# Fitting a helical minibinder to a thioredoxin surface

A greasy patch ringed by charges poses a double problem: a binder must cover the nonpolar side chains and exposed backbone while settling its own polar groups among acids and bases that lie close together. The target here, a thioredoxin from the TACK group of archaea, offered such a site. All structures and effects on binding described below were computed, and none was measured.

Target sequence: MSDDELEKIMQKKYDEMLRHDIRKDEIESNAAGRTLVYLKDEDFDSFISEKRDVAIDFYADWCGPCKIMSPIFEEVAREVSSRVAFAKVNVDENPRISEKFYIMGVPTILYFKNGKLADKTVGLIPKTAFRQKIKEIFGA

Starting binder, 69 residues: SITFEEMIELFKKLKELAEKHGLEELASDVQEVIDKAPERYEKFGEDTLEYMIMQYEYLKKLVEEAAAQ

Structure prediction before any mutation:
């Protein structure tokens, strides 16, 4: 299978996932070792100022790719949470944060160092890529 | 369409390629996908397969770039 053919299959499958994946992401929760926080507009600035290294997943309930990214984000959070604070922001419920950082699509991950935006990733990314980004920004 | 078993075989071949070129860290990353995929497939079904394709393309690119150095 050529790389171009695979890319077309992946795009078509993403569109299909958006139509029917809501129920699958509702079945997982794992509270053990979790340091993941769901932020609201009023808590954002204090959270960012209190933590040295922060990764924030911006998502929406209607977003199929977000549902795939959510458990991946949580897995990495469990792997490295002693060094990096992890949080999630629902963009429909928290428009002020989303507007402040010009979040134009979901999922989007923002990376903060010492209260300042250091990087961002837009769209669904492989777990290996996300883990590498964490290493590059926070632990290299 | 590609099956879950076929995707696993692609990852196994990619791991062998990484090992052939001495890329131990990348081989370990590929092995992690192989190890976690069955549980994710049980939970998320075909959505896991779509994500596995994305992971494969990313890891294949990394292996090929590292092998070319």

The target's nonpolar patch comprised the helical residues Ile68, Pro71 and Ile72 and the loop residues Leu124, Ile125 and Pro126. Around it lay Glu75, Glu79, Lys67, Lys127, Thr128 and Arg131. The binder met the site with helices 2 and 3. Each variant was made from the best design so far, called the reference, and compared with it.

## 1. F11L

In the F11L variant, the binder's predicted hold on the target was stronger. Neither Phe11 nor Leu11, in binder helix 1, made a lasting target contact, so the interface did not explain the gain. The smaller side chain may have suited the binder's own packing. This variant became the reference.

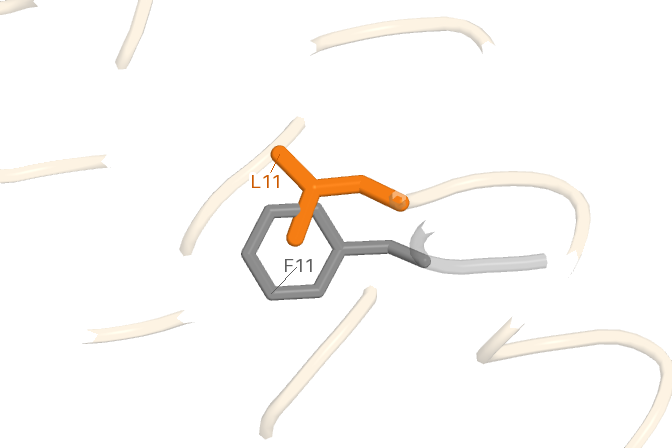
The F11L site, with the old side chain in gray and the new in orange; target residues, blue in these close-ups, are too distant to appear here. The close-ups each come from a single predicted structure, whose polar contacts are dashed; the text follows the consensus of the predictions, so the two can differ.

## 2. K36R

Next to the reference, K36R was predicted to bind far worse. Lys36, in binder helix 2, had rested against the target's Glu75 and formed a salt bridge with it. With arginine, no reliable binding arrangement emerged. The charge was conserved, so the broader, flat guanidinium group may have fitted poorly. Lys36 stayed.

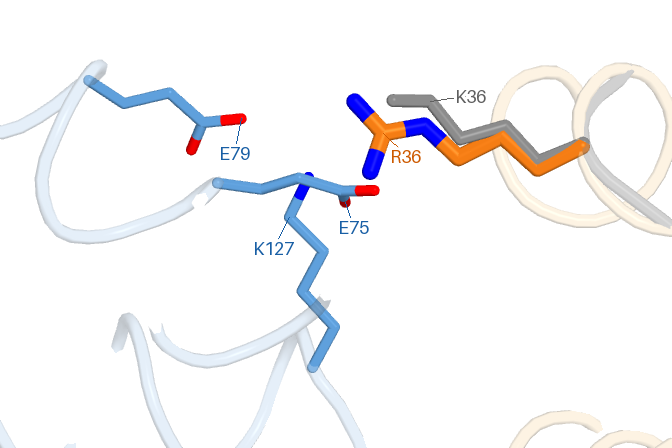
K36R laid onto the earlier pose, with target Glu75, Glu79 and Lys127.

## 3. E32H

The computed consequence of E32H was a large loss of binding. Glu32, in binder helix 2, had formed salt bridges with the target's Lys127 and Arg131, despite lying near the acidic Glu75 and Glu79. The variant could not be placed with confidence. A mostly neutral histidine presumably could not replace that attraction, and Glu32 was kept.

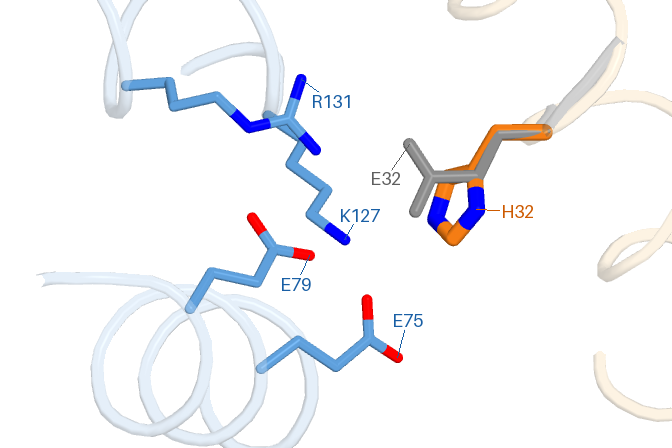
E32H laid onto the earlier pose, with target Glu75, Glu79, Lys127 and Arg131.

## 4. E32W and K36N

Together, E32W and K36N made the binder's predicted binding much poorer. They removed the helix 2 charges that had paired with the target's Lys127, Arg131 and Glu75, and the complex became uncertain. Neither tryptophan nor asparagine can form a salt bridge, although the blame could not be divided between them. Both were dropped.

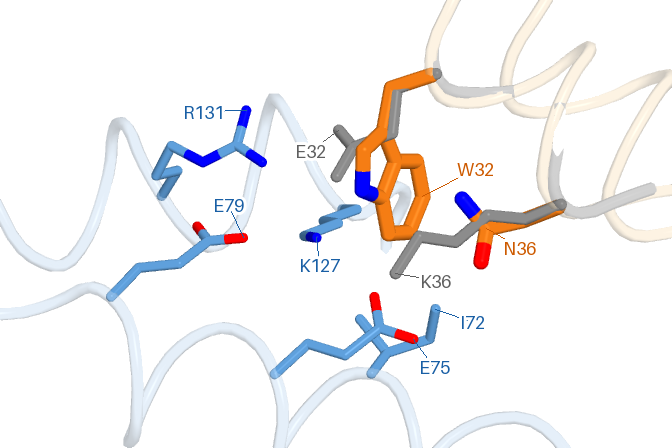
E32W and K36N laid onto the earlier pose, with target Ile72, Glu75, Glu79, Lys127 and Arg131.

## 5. Q55N

With Q55N, the binder was expected to bind more strongly. Asn55, in helix 3, lay against the target's Pro126 as Gln55 had. Elsewhere, binder Asp29 gained a hydrogen bond to target Thr128, while binder Arg40 lost its salt bridge to Glu75 and binder Asp47 left Ile68. Shortening the amide side chain by one methylene may have let the binder settle more comfortably near the loop. Q55N joined the reference.

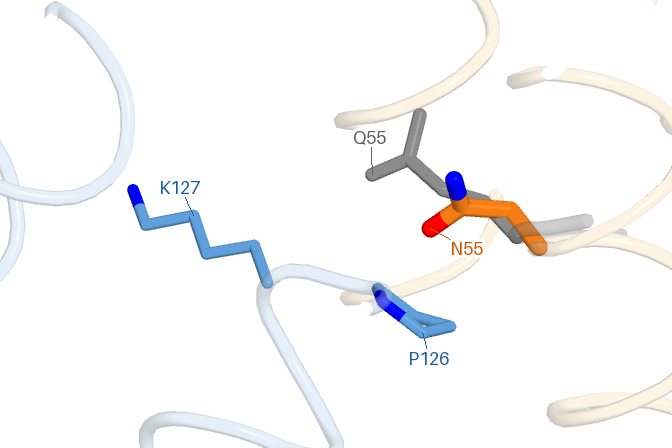
Q55N with target Pro126 and Lys127.

## 6. R40K

When R40K was applied, predicted binding fell sharply. In this reference, Arg40 of binder helix 2 lay against the target's Ile72, and the lysine variant had no dependable pose. Since both residues are positive, arginine's reach or flat packing surface probably mattered. Arg40 remained.

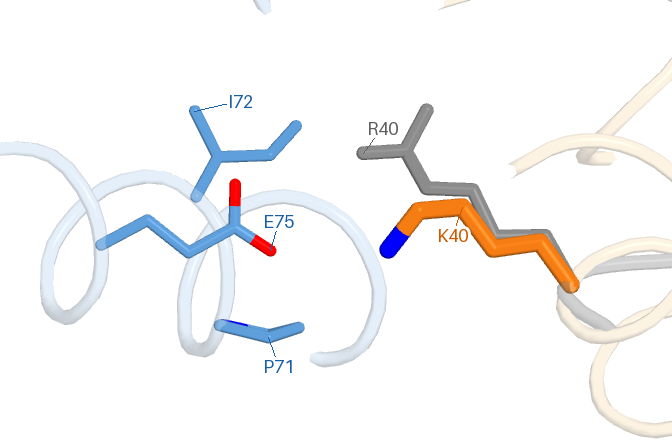
R40K laid onto the earlier pose, with target Pro71, Ile72 and Glu75.

## 7. F44W

In the F44W variant, the modelled grip on the target was much weaker. Phe44, in binder helix 2, had touched the target's Lys67 and Ile68, whereas tryptophan touched Ile68 and Pro71. The binder's Arg40 regained Glu75 and its Asp47 regained Ile68, but Asp29 lost its hydrogen bond to Thr128. This mixed exchange did not clearly account for so large a loss, though the bigger ring may have disturbed the fit. Phe44 was retained.

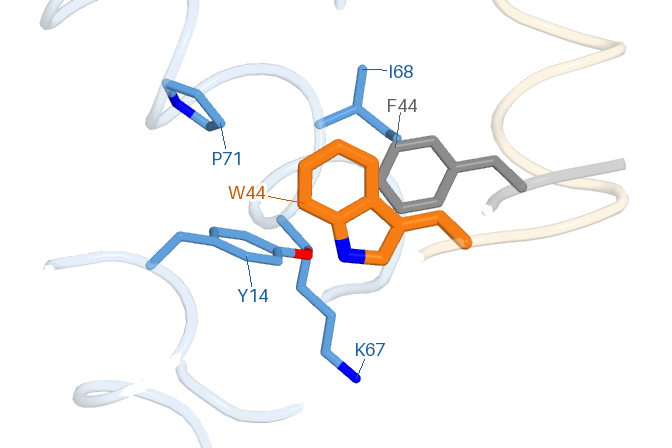
F44W with target Tyr14, Lys67, Ile68 and Pro71.

## 8. Y51W

Compared with the reference, Y51W was predicted to bind far worse. Tyr51, in binder helix 3, had nestled among the target's Ile68, Ile72, Leu124, Ile125 and Pro126 and hydrogen-bonded to the backbone of Ile125 and Lys127. Tryptophan yielded no trustworthy complex. Its indole is wider and lacks a hydroxyl, so it probably could not reproduce this combination of packing and polar bonding. Tyr51 stayed.

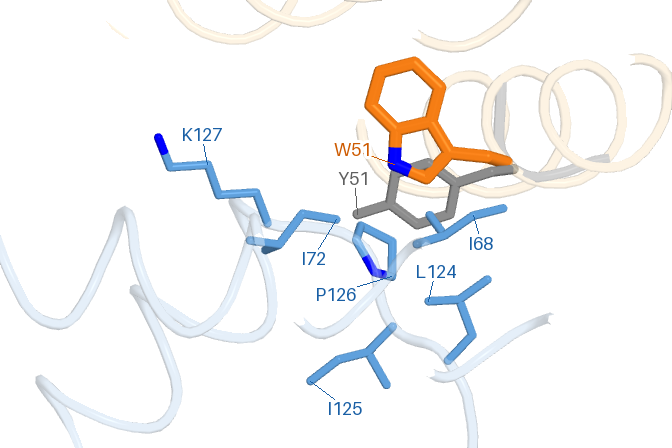
Y51W laid onto the earlier pose, with target Ile68, Ile72 and Leu124 through Lys127.

## 9. T48H

For T48H, the computed consequence was a gain in binding. Both threonine and histidine at this helix 3 position only grazed the target's Ile68, but the binder shifted on the surface. Its Arg40 recovered the salt bridge to Glu75 and its Asp47 met Ile68, while Phe44 left Lys67. Similar changes had accompanied the F44W loss, so they alone could not explain the gain; histidine may have improved the overall seating. T48H was carried forward.

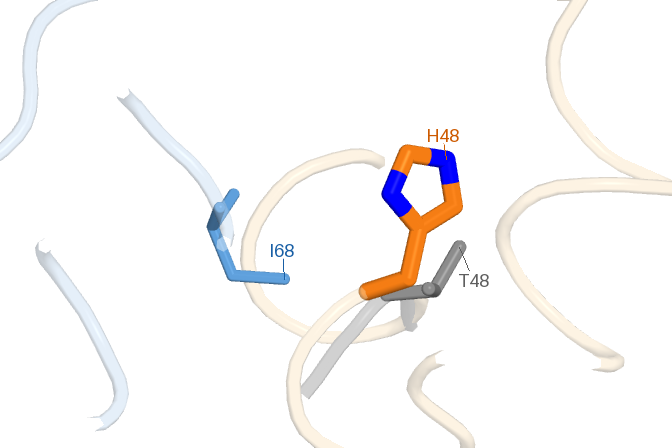
T48H with target Ile68, the old binder laid onto the new pose.

## 10. L17F and Y51H

The pair L17F and Y51H made predicted binding much worse. Leu17, in binder helix 1, had no persistent target contact, whereas Tyr51 had filled the nonpolar patch and bonded to the loop backbone. No convincing pose was found. Histidine's shorter reach was the likelier cause, but the replacements were not tested separately. Neither was kept.

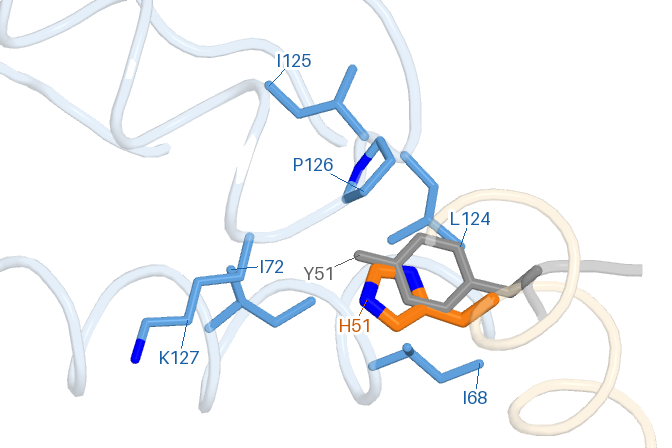
Y51H with target Ile68, Ile72 and Leu124 through Lys127.

## 11. Y51E

Carrying Y51E, the binder was expected to bind far less strongly. The aromatic ring that had lain among the target's isoleucines, Leu124 and Pro126 was gone, and the binder's placement became unreliable. Burying a carboxylate in such nonpolar surroundings is costly, and glutamate probably could not substitute for a hydroxyl that donates a hydrogen bond. The reference was unchanged.

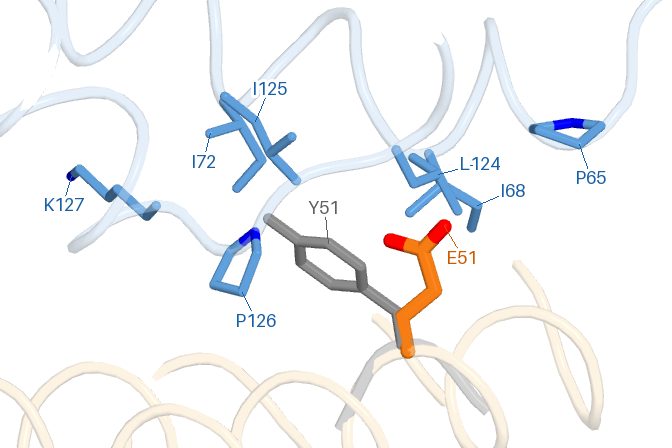
Y51E laid onto the earlier pose, with target Pro65, Ile68, Ile72 and Leu124 through Lys127.

## 12. K36R

When K36R was applied to the newer reference, predicted binding dropped steeply. Arg36 kept the salt bridge that Lys36 had made with the target's Glu75, but the pose moved and the arginine lay near the like-charged Lys127. Repulsion may have contributed, although Lys36 had also been near Lys127 in the starting design. Both arginine variants suggested that shape mattered along with charge. Lys36 stayed.

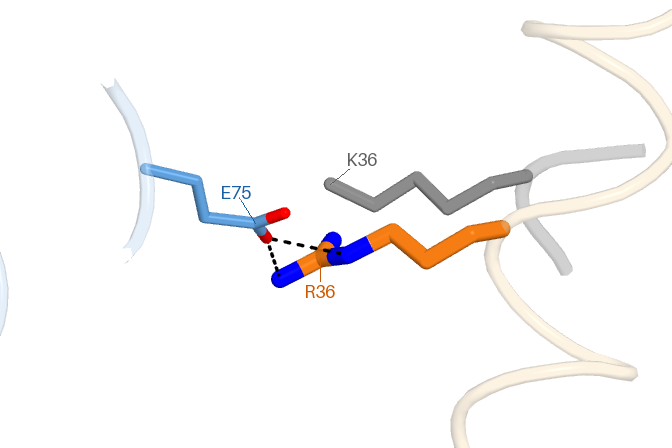
K36R with target Glu75.

## 13. Y51F

In the Y51F variant, the predicted hold on the target was far weaker. Phenylalanine preserved the ring and removed only the hydroxyl, yet no credible pose remained. This was the clearest evidence that binder Tyr51 needed its hydrogen bonding to the backbone of target Ile125 and Lys127. All the substitutes tried here lacked that precisely placed hydroxyl, and tyrosine was kept.

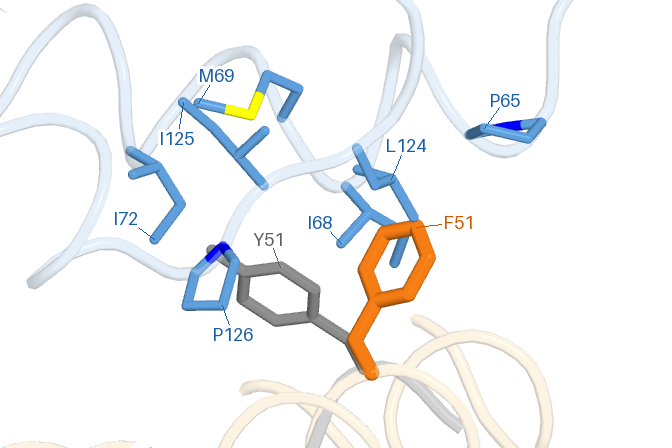
Y51F laid onto the earlier pose, with target Pro65, Ile68, Met69, Ile72 and Leu124 through Pro126.

## 14. D29E

Beside the reference, D29E was predicted to bind worse. Asp29, in binder helix 2, had made a hydrogen bond with the target's Thr128 and a salt bridge with Arg131. Glutamate preserved both and added packing against Thr128, but the binder moved. No lost contact explained the decline; the longer side chain may have kept its partners at the expense of the wider fit. Asp29 remained.

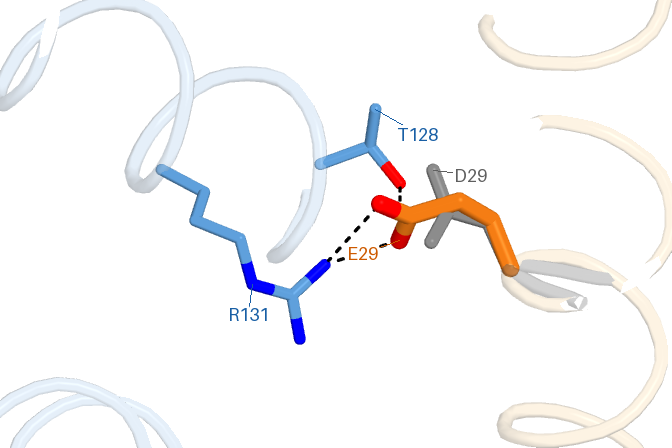
D29E with target Thr128 and Arg131, the old binder laid onto the new pose.

## 15. L17E and L59F

The computed consequence of L17E with L59F was improved binding. Position 17, in binder helix 1, stayed clear of the target. In helix 3, Leu59 had pressed against the target's Thr128, which Phe59 merely brushed. The pose shifted, binder Phe44 regained Lys67, and binder Tyr58 lost a hydrogen bond to target Gln132. These contacts gave no clear explanation, and neither replacement could be credited alone. Both entered the reference.

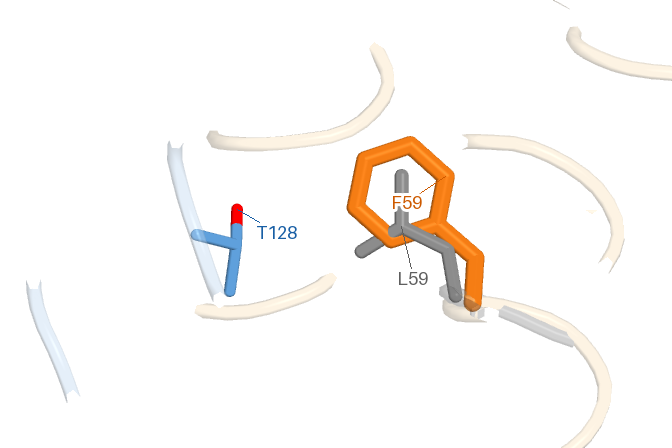
L59F with target Thr128.

## 16. E24S

E24S made the binder's predicted binding much weaker. Neither side chain at this helix 2 position engaged the target, so the contacts left the loss unexplained. Serine generally favors helices less than glutamate does, and the binder's fold or overall charge may have been affected. Glu24 was kept.

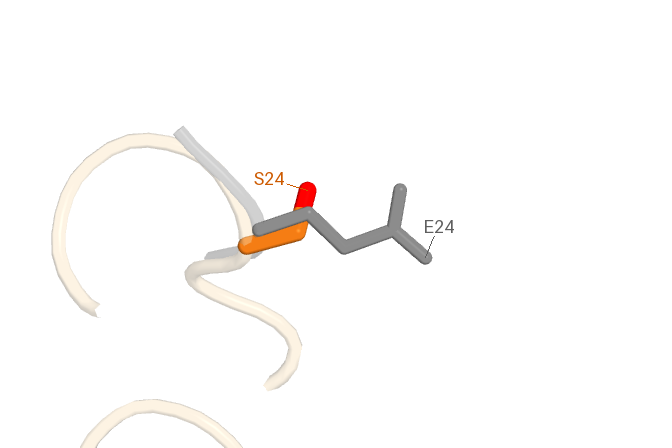
The E24S site, with no target residue near enough to draw.

## 17. V33T

With V33T, the binder was expected to bind about as strongly as before. Neither valine nor threonine at this helix 2 position made a stable target contact. Their similar size and branching may explain why the exchange was tolerated. With no gain, the reference kept Val33.

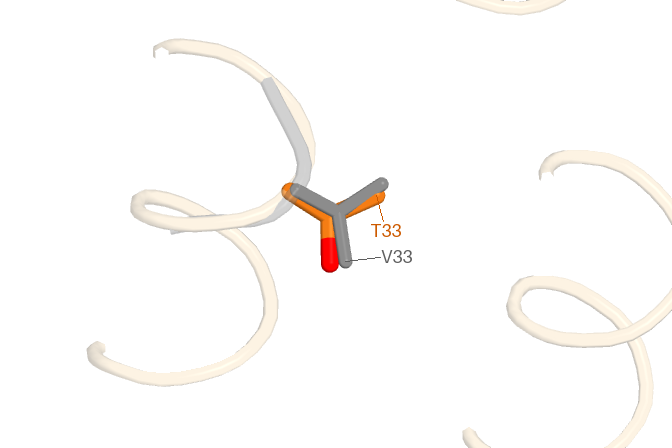
The V33T site, with no target residue within drawing range.

## 18. K13E and D35E

When K13E and D35E were applied together, predicted binding went down substantially. Neither position, in binder helices 1 and 2 respectively, held a target contact before or after. The pose nevertheless changed, and binder Glu32 and Phe44 lost their packing against target Lys127 and Lys67, respectively. The effect appeared indirect and could not be assigned to either replacement. Both were discarded.

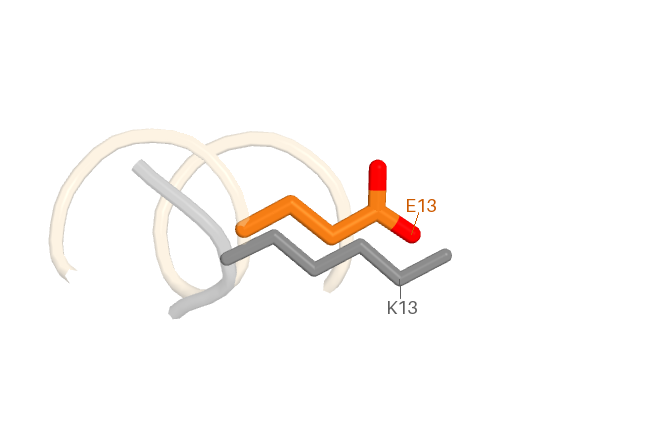
The K13E site, with no target residue close enough to show.

## The resulting design

The best design was variant 15, carrying F11L, L17E, T48H, Q55N and L59F. It had a confidently modelled interface and was predicted to bind far better than the starting binder.

Final sequence: SITFEEMIELLKKLKEEAEKHGLEELASDVQEVIDKAPERYEKFGEDHLEYMIMNYEYFKKLVEEAAAQ

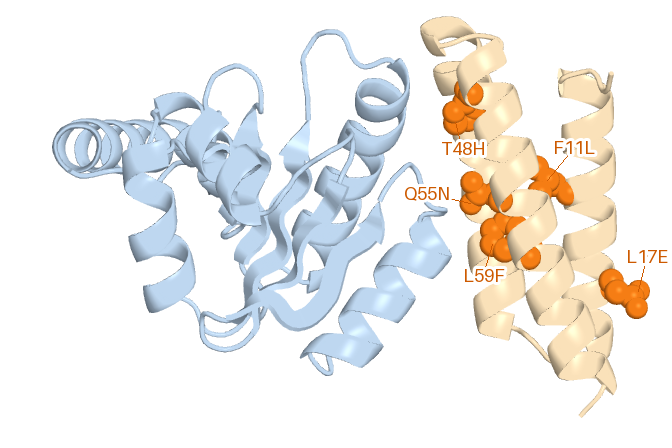
The final complex, with the target pale blue, the binder pale orange and the side chains that differ from the start as orange spheres.

## What this target wants from a binder

The predictions favored a tyrosine at binder position 51, with its ring in the target's nonpolar patch and its hydroxyl available to the backbone of Ile125 and Lys127. Around it, binder Met54, Tyr58 and the short amide of Asn55 covered the region around Pro126. Binder Phe44, preferred over tryptophan, lay against Lys67 and Ile68, and Asp47 also touched Ile68.

Along binder helix 2, the predictions favored charges of particular lengths and shapes: Asp29 for target Thr128 and Arg131, Glu32 for Lys127 and Arg131, and Lys36 and Arg40 for Glu75. They argued against losing the tyrosine hydroxyl, neutralizing position 32, or treating lysine and arginine, or aspartate and glutamate, as interchangeable. The predicted gains came from replacements at the margins of the interface or away from it, but so did some large losses, so a position without target contacts could not be assumed free to change.